User: What surface does the binder cover on this target, an HK97 gp10 family phage protein from Alphaproteobacteria?

Target sequence: MGHLDKLKISRRVLATASARQKLETVEYRRQKLIANVEEQIELVRLAEQKKPLLLKRKRGHKIVSVRPRLWWKTEPDNLIYTQIRYNKIPLNIAGQGNSIEVGSLRKLPAVYRTVIKAIKAGELDNAIESAVKKSKV

Starting binder: EEIIDYDNSENGDLLEILEDEFYEFIEKEFKGNPEIIEEFYRKEDEMYEYIEEQGIDDMDEMLELYLEFMEEFYEYLEERNQ

Structure prediction before any mutation:
Amino acid sequence: MGHLDKLKISRRVLATASARQKLETVEYRRQKLIANVEEQIELVRLAEQKKPLLLKRKRGHKIVSVRPRLWWKTEPDNLIYTQIRYNKIPLNIAGQGNSIEVGSLRKLPAVYRTVIKAIKAGELDNAIESAVKKSKV
Amino acid sequence: EEIIDYDNSENGDLLEILEDEFYEFIEKEFKGNPEIIEEFYRKEDEMYEYIEEQGIDDMDEMLELYLEFMEEFYEYLEERNQ
């Protein structure tokens, strides 16, 4: 076993442990969710303008185009519903389940802005923590 | 250009944090040495070009490749300081 192999392992373990500690903070999780809600607001704007549902993301020092998962959908009742998702897990908002009735596309931004206010007030912290626990199963 | 289907994940978050922290470390440590900064960008580009060419879209695999890039770049820095 070479000495350099041990050095590589130590730096890798330290880097990932530090990053894992950061991503587990309440503030990081709030800011990440807010950023993702803001992306959905932009996707609504693009959908209303009938433009491609593409966003720009940093990838290293470059910018790439991404096609994010849409949180809203039209159900058989012809009404729009949305989820609020942390990573791949829909959040249970207000104990009523994980889908919010919105009605129409143009109403989505106001719903999402209300969600952002709730995140900033800490109202979603427990739902986020529950979603994080589910993703580790 | 390239369009990436995207779905948020914990390993995607981890990768973003590592990218930001490693970039910040390199920039601070070597701000007076543009040759090192240029090599950092070149190596990072090579890694992401490989990911694109191979069609890799698994965040676990991308994270592993980024960690390998970090280790290789530290080796470059050690060799350069000889």

Reply: It covers a surface rich in arginine and lysine: a helical stretch from the target's Arg11 to Lys32, the strands and loops from Arg57 to Arg69, and the loop around Asn87. The structures here are models, and every effect on binding is a computed judgment of the modelled interface, not a measurement.

User: I'll name binder residues first, then the target residues they touch, and compare each step with the reference, the best design so far. The first puts asparagine in place of Glu2, isoleucine in place of Asp7, arginine in place of Tyr48 and glycine in place of Glu64. Glu2 grazes Arg59, Asp7 pairs with Arg69, Tyr48 rests on Arg59, and Glu64 pairs with Arg12.

Reply: The calculation disfavors this, and no reliable pose emerges. Removing acids while adding an arginine probably suits this basic surface poorly.

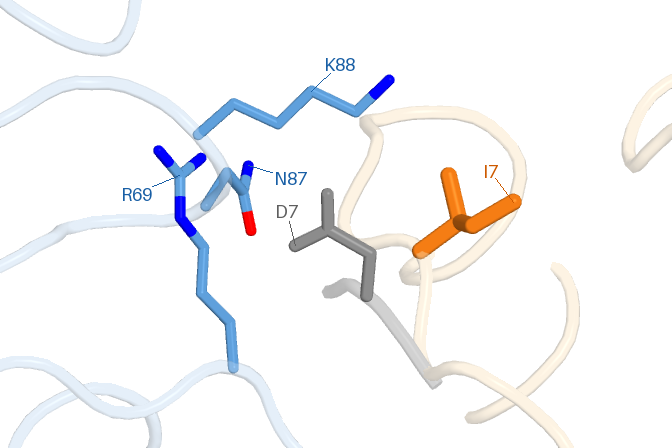
Isoleucine in place of Asp7 near the target's Arg69 and Lys88, with the old side chain gray, the new one orange and target residues blue. In every panel, a dashed line is a polar contact in that particular model; the text counts only contacts that most of the models share.

User: What about glutamine in place of Leu18, which lies against Ala15 and Ala19, and threonine in place of Glu78, which forms a salt bridge with Arg11?

Reply: Binding is predicted to be weaker, with the binder's position uncertain. A polar group against the alanines or the missing charge could be responsible.

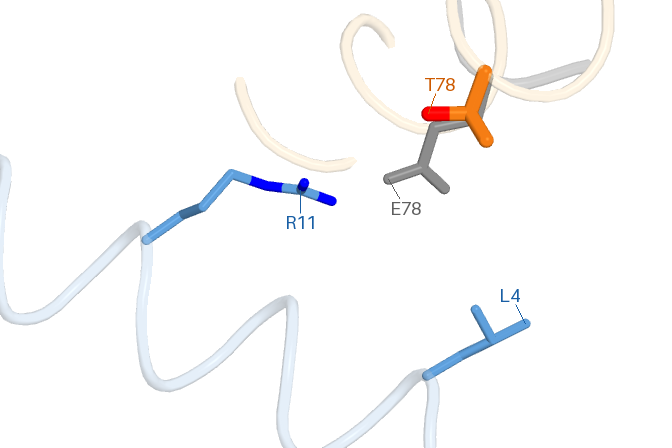
Threonine in place of Glu78, overlaid on the reference pose, with the target's Leu4 and Arg11.

User: And glutamate in place of Asp5, which pairs with Arg67, with leucine in place of Tyr48, on Arg59?

Reply: This is disfavored and yields no dependable pose. The charge is conserved, so the acid's length or the lost aromatic ring may matter.

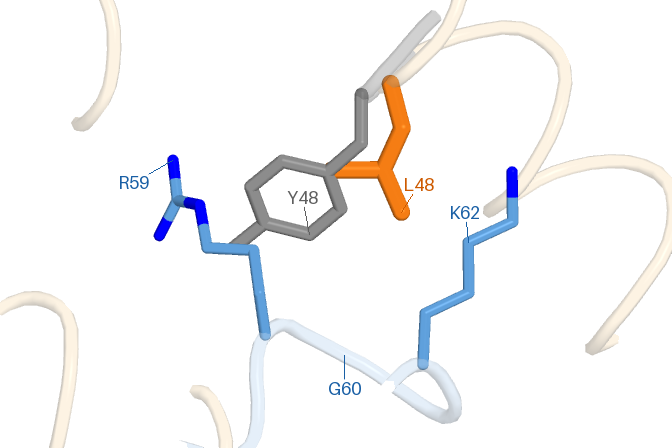
Leucine in place of Tyr48, beside the target's Arg59, Gly60 and Lys62.

User: Next come glutamine in place of Glu10, phenylalanine in place of Tyr41, histidine in place of Tyr48 and lysine in place of Glu52. Glu10 pairs with Arg20, Tyr41 leans on His61, Tyr48 meets Arg59, and Glu52 brushes it.

Reply: The variant is predicted to bind more weakly and cannot be placed with confidence. Neutralizing the partner of the target's Arg20 is one plausible cost.

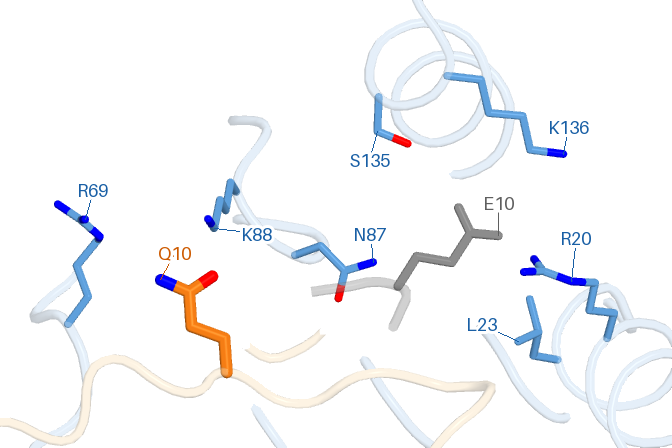
Glutamine in place of Glu10, overlaid on the reference pose, near the target's Arg20 and Leu23.

User: How about glycine in place of Ser9 and methionine in place of Glu21? Ser9 skims Asn87, and Glu21 skims Ser18 and Lys22.

Reply: The calculation strongly disfavors the pair, leaving the pose unresolved. Such light contacts don't explain so large a drop, though glycine might loosen the binder's loop.

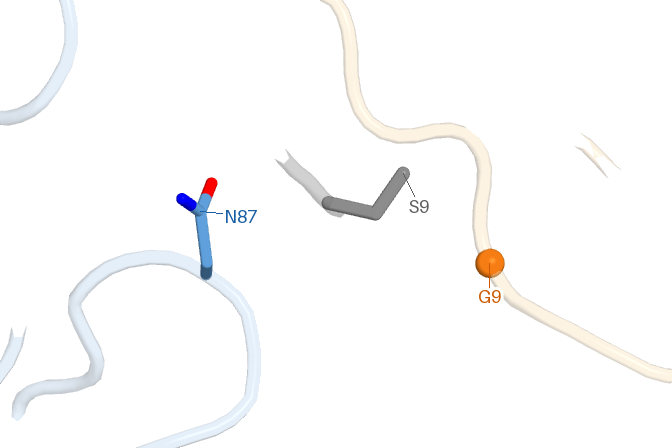
Glycine in place of Ser9, overlaid on the reference pose, beside the target's Asn87.

User: Take isoleucine in place of Leu14 and glutamate in place of Ile17. Both old residues touch Ala19 and Leu23; Leu14 also reaches Arg20, and Ile17 reaches Lys22 and Tyr28.

Reply: Weaker binding is predicted, without a trustworthy pose. Burying a charge in this largely nonpolar patch is likely costly, although the reshaped side chain at 14 may contribute.

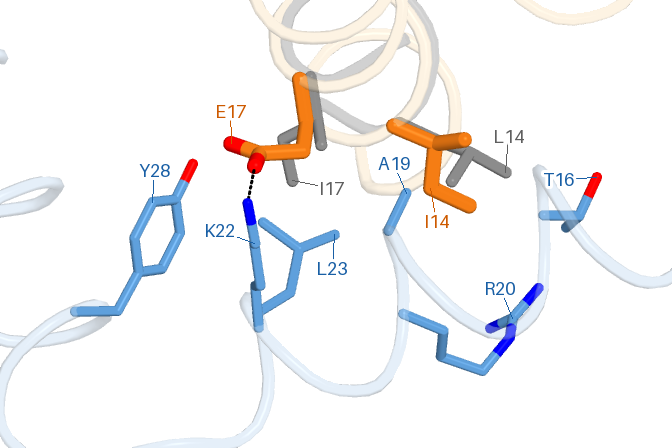
Glutamate in place of Ile17 and isoleucine in place of Leu14, by the target's Ala19, Leu23 and Tyr28.

User: Then phenylalanine in place of Ile4, glutamine in place of Asp5, tyrosine in place of Ile17 and asparagine in place of Leu67? Ile4 contacts Arg59 and Val64, Asp5 pairs with Arg67, Ile17 sits by Leu23, and Leu67 lies along Arg12.

Reply: These are disfavored, and the model finds no firm placement. The rings may crowd their sites, and a salt bridge loses its acid.

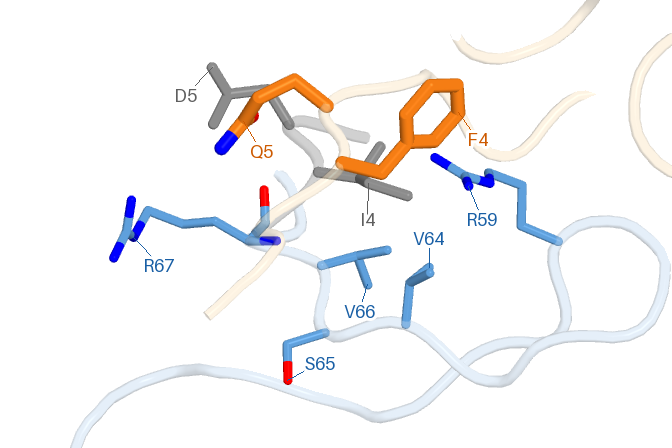
Phenylalanine in place of Ile4 and glutamine in place of Asp5, near the target's Arg59, Val64 and Arg67.

User: Consider lysine in place of Ile3, leucine in place of Asp13, isoleucine in place of Glu44 and valine in place of Tyr48. Ile3 touches Leu54 and Arg67, Asp13 pairs with Lys32, Glu44 hydrogen-bonds to His61, and Tyr48 rests on Arg59.

Reply: Predicted binding is much weaker, and the pose is undetermined. Nonpolar side chains cannot supply those polar bonds, which may explain part of it.

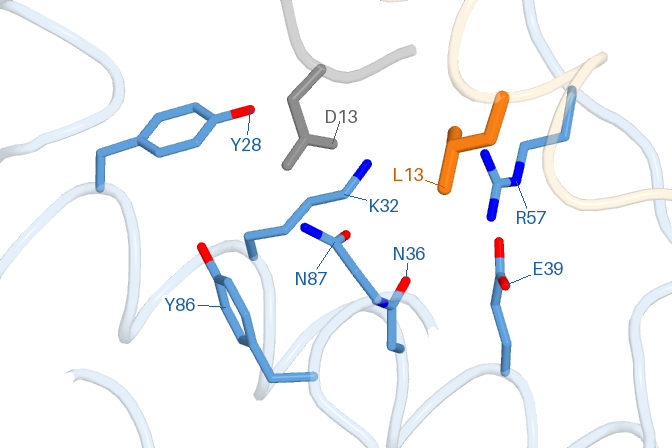
Leucine in place of Asp13, overlaid on the reference pose, with the target's Tyr28 and Lys32.

User: What of leucine in place of Ile17, by Leu23 and Tyr28, and valine in place of Tyr41, on His61?

Reply: The calculation disfavors them and settles on no clear pose. Leucine may fit the patch differently, or valine may fall short of the histidine.

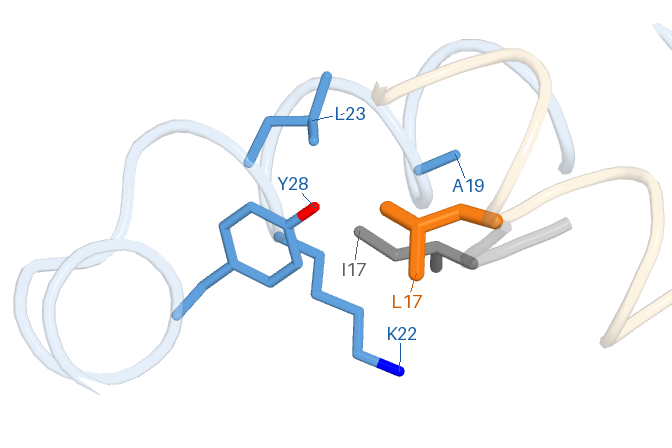
Leucine in place of Ile17, among the target's Ala19, Lys22, Leu23 and Tyr28.

User: Now isoleucine in place of Glu2, asparagine in place of Glu10, proline in place of Asp20 and methionine in place of Tyr48. Glu2 grazes Arg59, Glu10 pairs with Arg20, Asp20 brushes Lys58, and Tyr48 meets Arg59.

Reply: This is heavily disfavored, with no credible pose. Proline probably disrupts the binder's first helix, compounding the loss of acids.

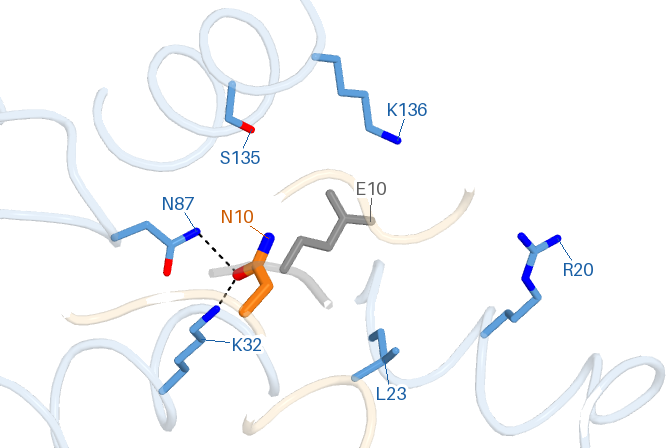
Asparagine in place of Glu10, near the target's Arg20 and Leu23.

User: And valine in place of Ile17, in the Ala19 and Leu23 patch, with valine in place of Ile51, which just reaches Arg59?

Reply: Predicted binding is essentially unchanged, so the starting design remains the reference. Val17 keeps the target's Ala19 and Tyr28 but loses Lys22 and Leu23, while Val51 still grazes Arg59. Valine branches near the backbone as isoleucine does, perhaps explaining why it is tolerated.

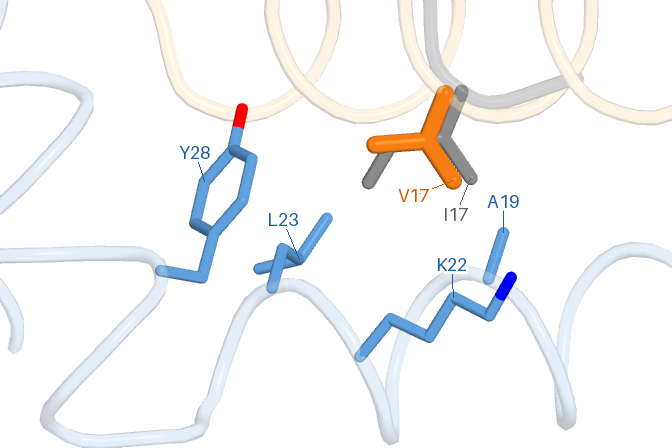
Valine in place of Ile17, with the target's Ala19, Lys22, Leu23 and Tyr28.

User: What about isoleucine in place of Leu18, against Ala15 and Ala19, and aspartate in place of Glu68, which has no lasting target contact?

Reply: This design is predicted to bind much more tightly and becomes the reference. Ile18 keeps both alanines, and Asp68 forms a salt bridge with the target's Arg12. The binder's Tyr23 now meets His61 and its Met70 meets Ala15, although its Asp13 leaves Tyr28. The new bridge and closer seating may both help, but neither substitution is tested alone.

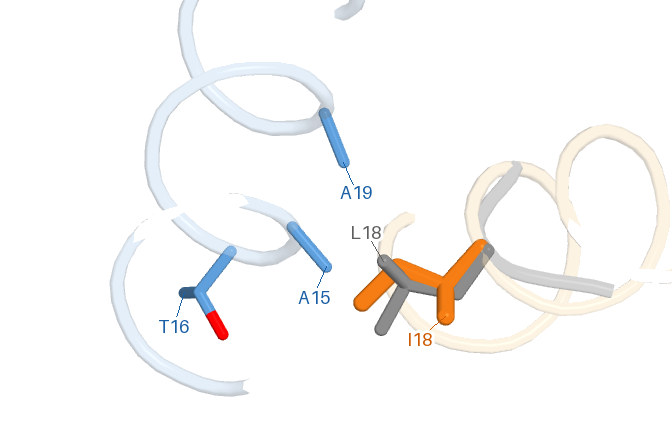
Isoleucine in place of Leu18, beside the target's Ala15, Thr16 and Ala19.

User: From there, take isoleucine in place of Asp7, lysine in place of Glu19, threonine in place of Tyr23 and tyrosine in place of Glu64. Asp7 pairs with Arg69, Glu19 hydrogen-bonds to the Gly60 backbone, Tyr23 touches His61, and Glu64 pairs with Arg12.

Reply: The calculation strongly disfavors it, and the pose becomes unreliable. Stripping acids from several parts of the interface is a likely cause.

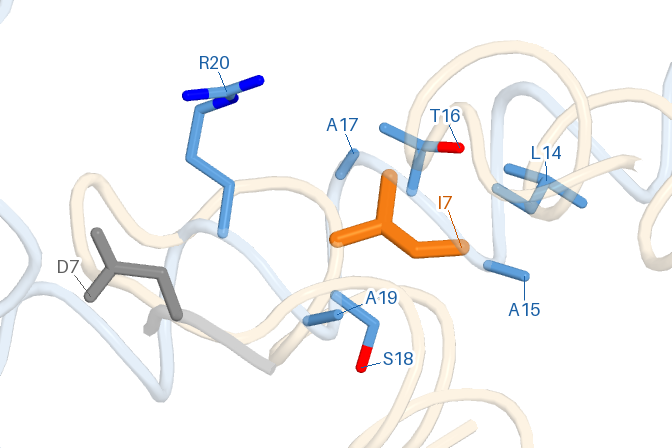
Isoleucine in place of Asp7, overlaid on the reference pose, with the target's Leu14 through Arg20.

User: How about aspartate in place of Asn8, and lysine in place of each of Tyr41, Glu53 and Asp60? Asn8 touches Asn87, Tyr41 touches His61, and the others make no regular contact.

Reply: The set is favored by the calculation, and all of it carries into a new reference. Asp8 hydrogen-bonds to the backbone of the target's Asn87, Lys41 still meets His61, and Lys53 and Lys60 stay clear. The binder's Asp20 gains a salt bridge with Lys58 and its Asp13 regains Tyr28, while its Ile4, Tyr6 and Asp7 shed some contacts. The new polar bonds may outweigh those losses, though no single substitution can be credited.

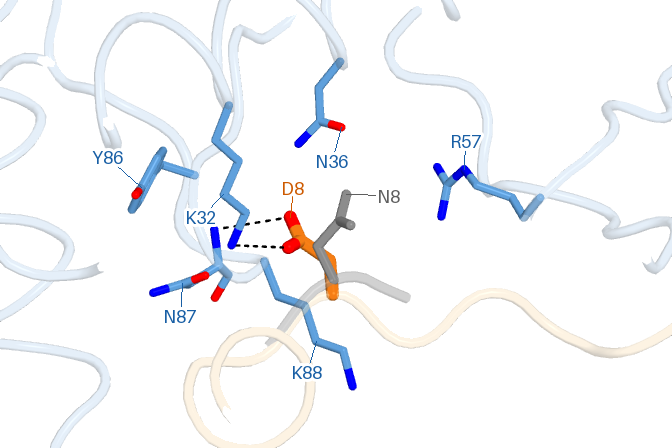
Aspartate in place of Asn8, near the target's Tyr86, Asn87 and Lys88.

User: Then glutamate in place of Tyr6, asparagine in place of Ser9, tryptophan in place of Leu67 and phenylalanine in place of Tyr74? Tyr6 lies on Arg57 and Pro68, Ser9 skims Lys32 and Asn87, Leu67 meets Arg12, and Tyr74 meets Arg11.

Reply: Far weaker binding is predicted. Glu6 trades its packing for a backbone hydrogen bond with the target's Lys88, Asn9 changes little, Trp67 stays on Arg12, and Phe74 adds Leu4 and Leu7. The binder's Asp68 and Glu71 lose contacts with Arg12, and its Met70 leaves Ala15. Bulky tryptophan may displace that helix, and the lost tyrosine packing may also hurt.

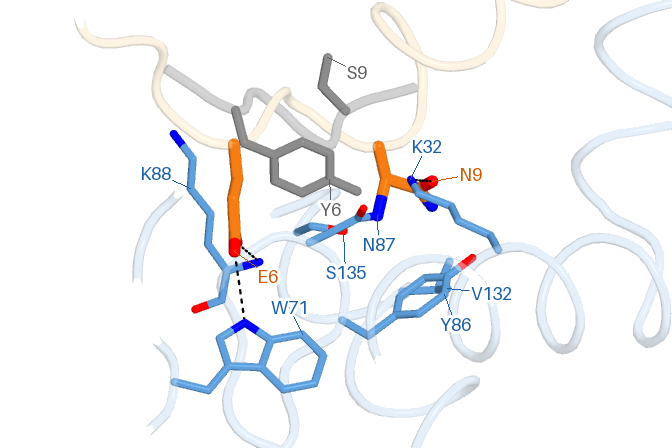
Glutamate in place of Tyr6 and asparagine in place of Ser9, with the old binder overlaid on the new pose, near the target's Lys32, Asn87 and Lys88.

User: And glutamate in place of Asp13, which pairs with Lys32 and touches Leu23 and Tyr28, with leucine in place of Lys41, on His61?

Reply: The calculation disfavors this. Glu13 keeps those contacts and adds a hydrogen bond to the target's Tyr86, and Leu41 stays on His61, though the binder's Tyr23 leaves it. The contacts don't clearly account for the decline.

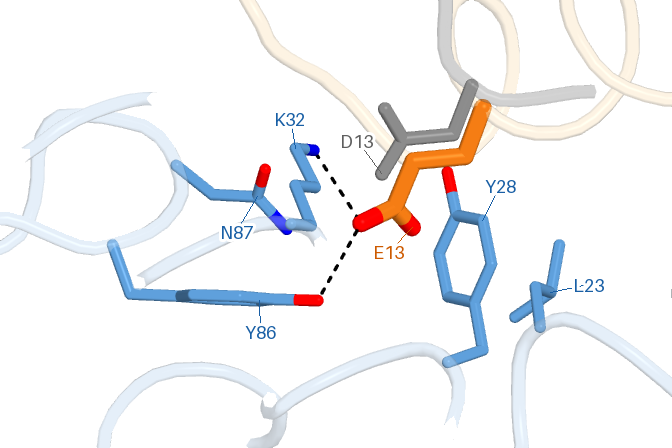
Glutamate in place of Asp13, with the target's Tyr28, Lys32 and Tyr86.

User: Which design is best overall, and what does this target want?

Reply: The best carries Asp8, Ile18, Lys41, Lys53, Lys60 and Asp68, and is predicted to bind far more tightly than the start: EEIIDYDDSENGDLLEIIEDEFYEFIEKEFKGNPEIIEEFKRKEDEMYEYIEKQGIDDMKEMLELYLDFMEEFYEYLEERNQ

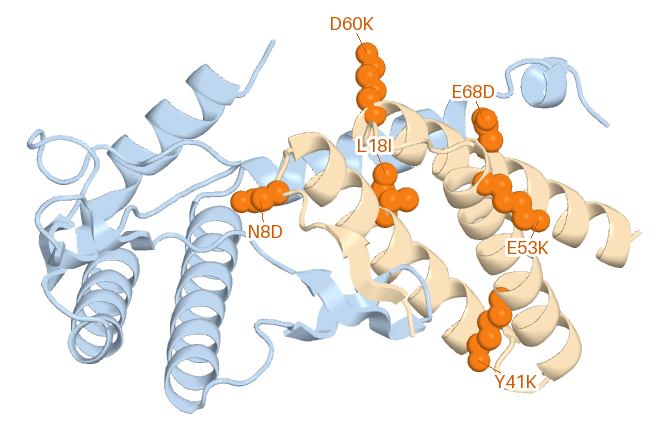
The final complex, with the target pale blue, the binder pale orange and side chains differing from the start as orange spheres.

The predictions favor acids facing the target's basic residues: binder Glu10 at Arg20, Asp13 at Lys32, Asp20 at Lys58, Asp45 at Lys62, Glu75 at Lys8, Glu78 at Arg11, and Glu64, Asp68 and Glu71 around Arg12. Binder Asp8, Glu19 and Glu44 add hydrogen bonds to the target's backbone.

They also favor aliphatic side chains at binder positions 14, 17 and 18, over the patch around the target's Ala19, and tyrosines at 6, 23 and 48, against Arg57, His61 and Arg59. Lysines appear acceptable at 41 and away from the interface.

Designs that remove interface acids, replace Tyr48, put polar or bulky groups in the nonpolar patch, or add proline to the first helix are disfavored. Since substitutions always come in groups, each of these preferences remains an inference.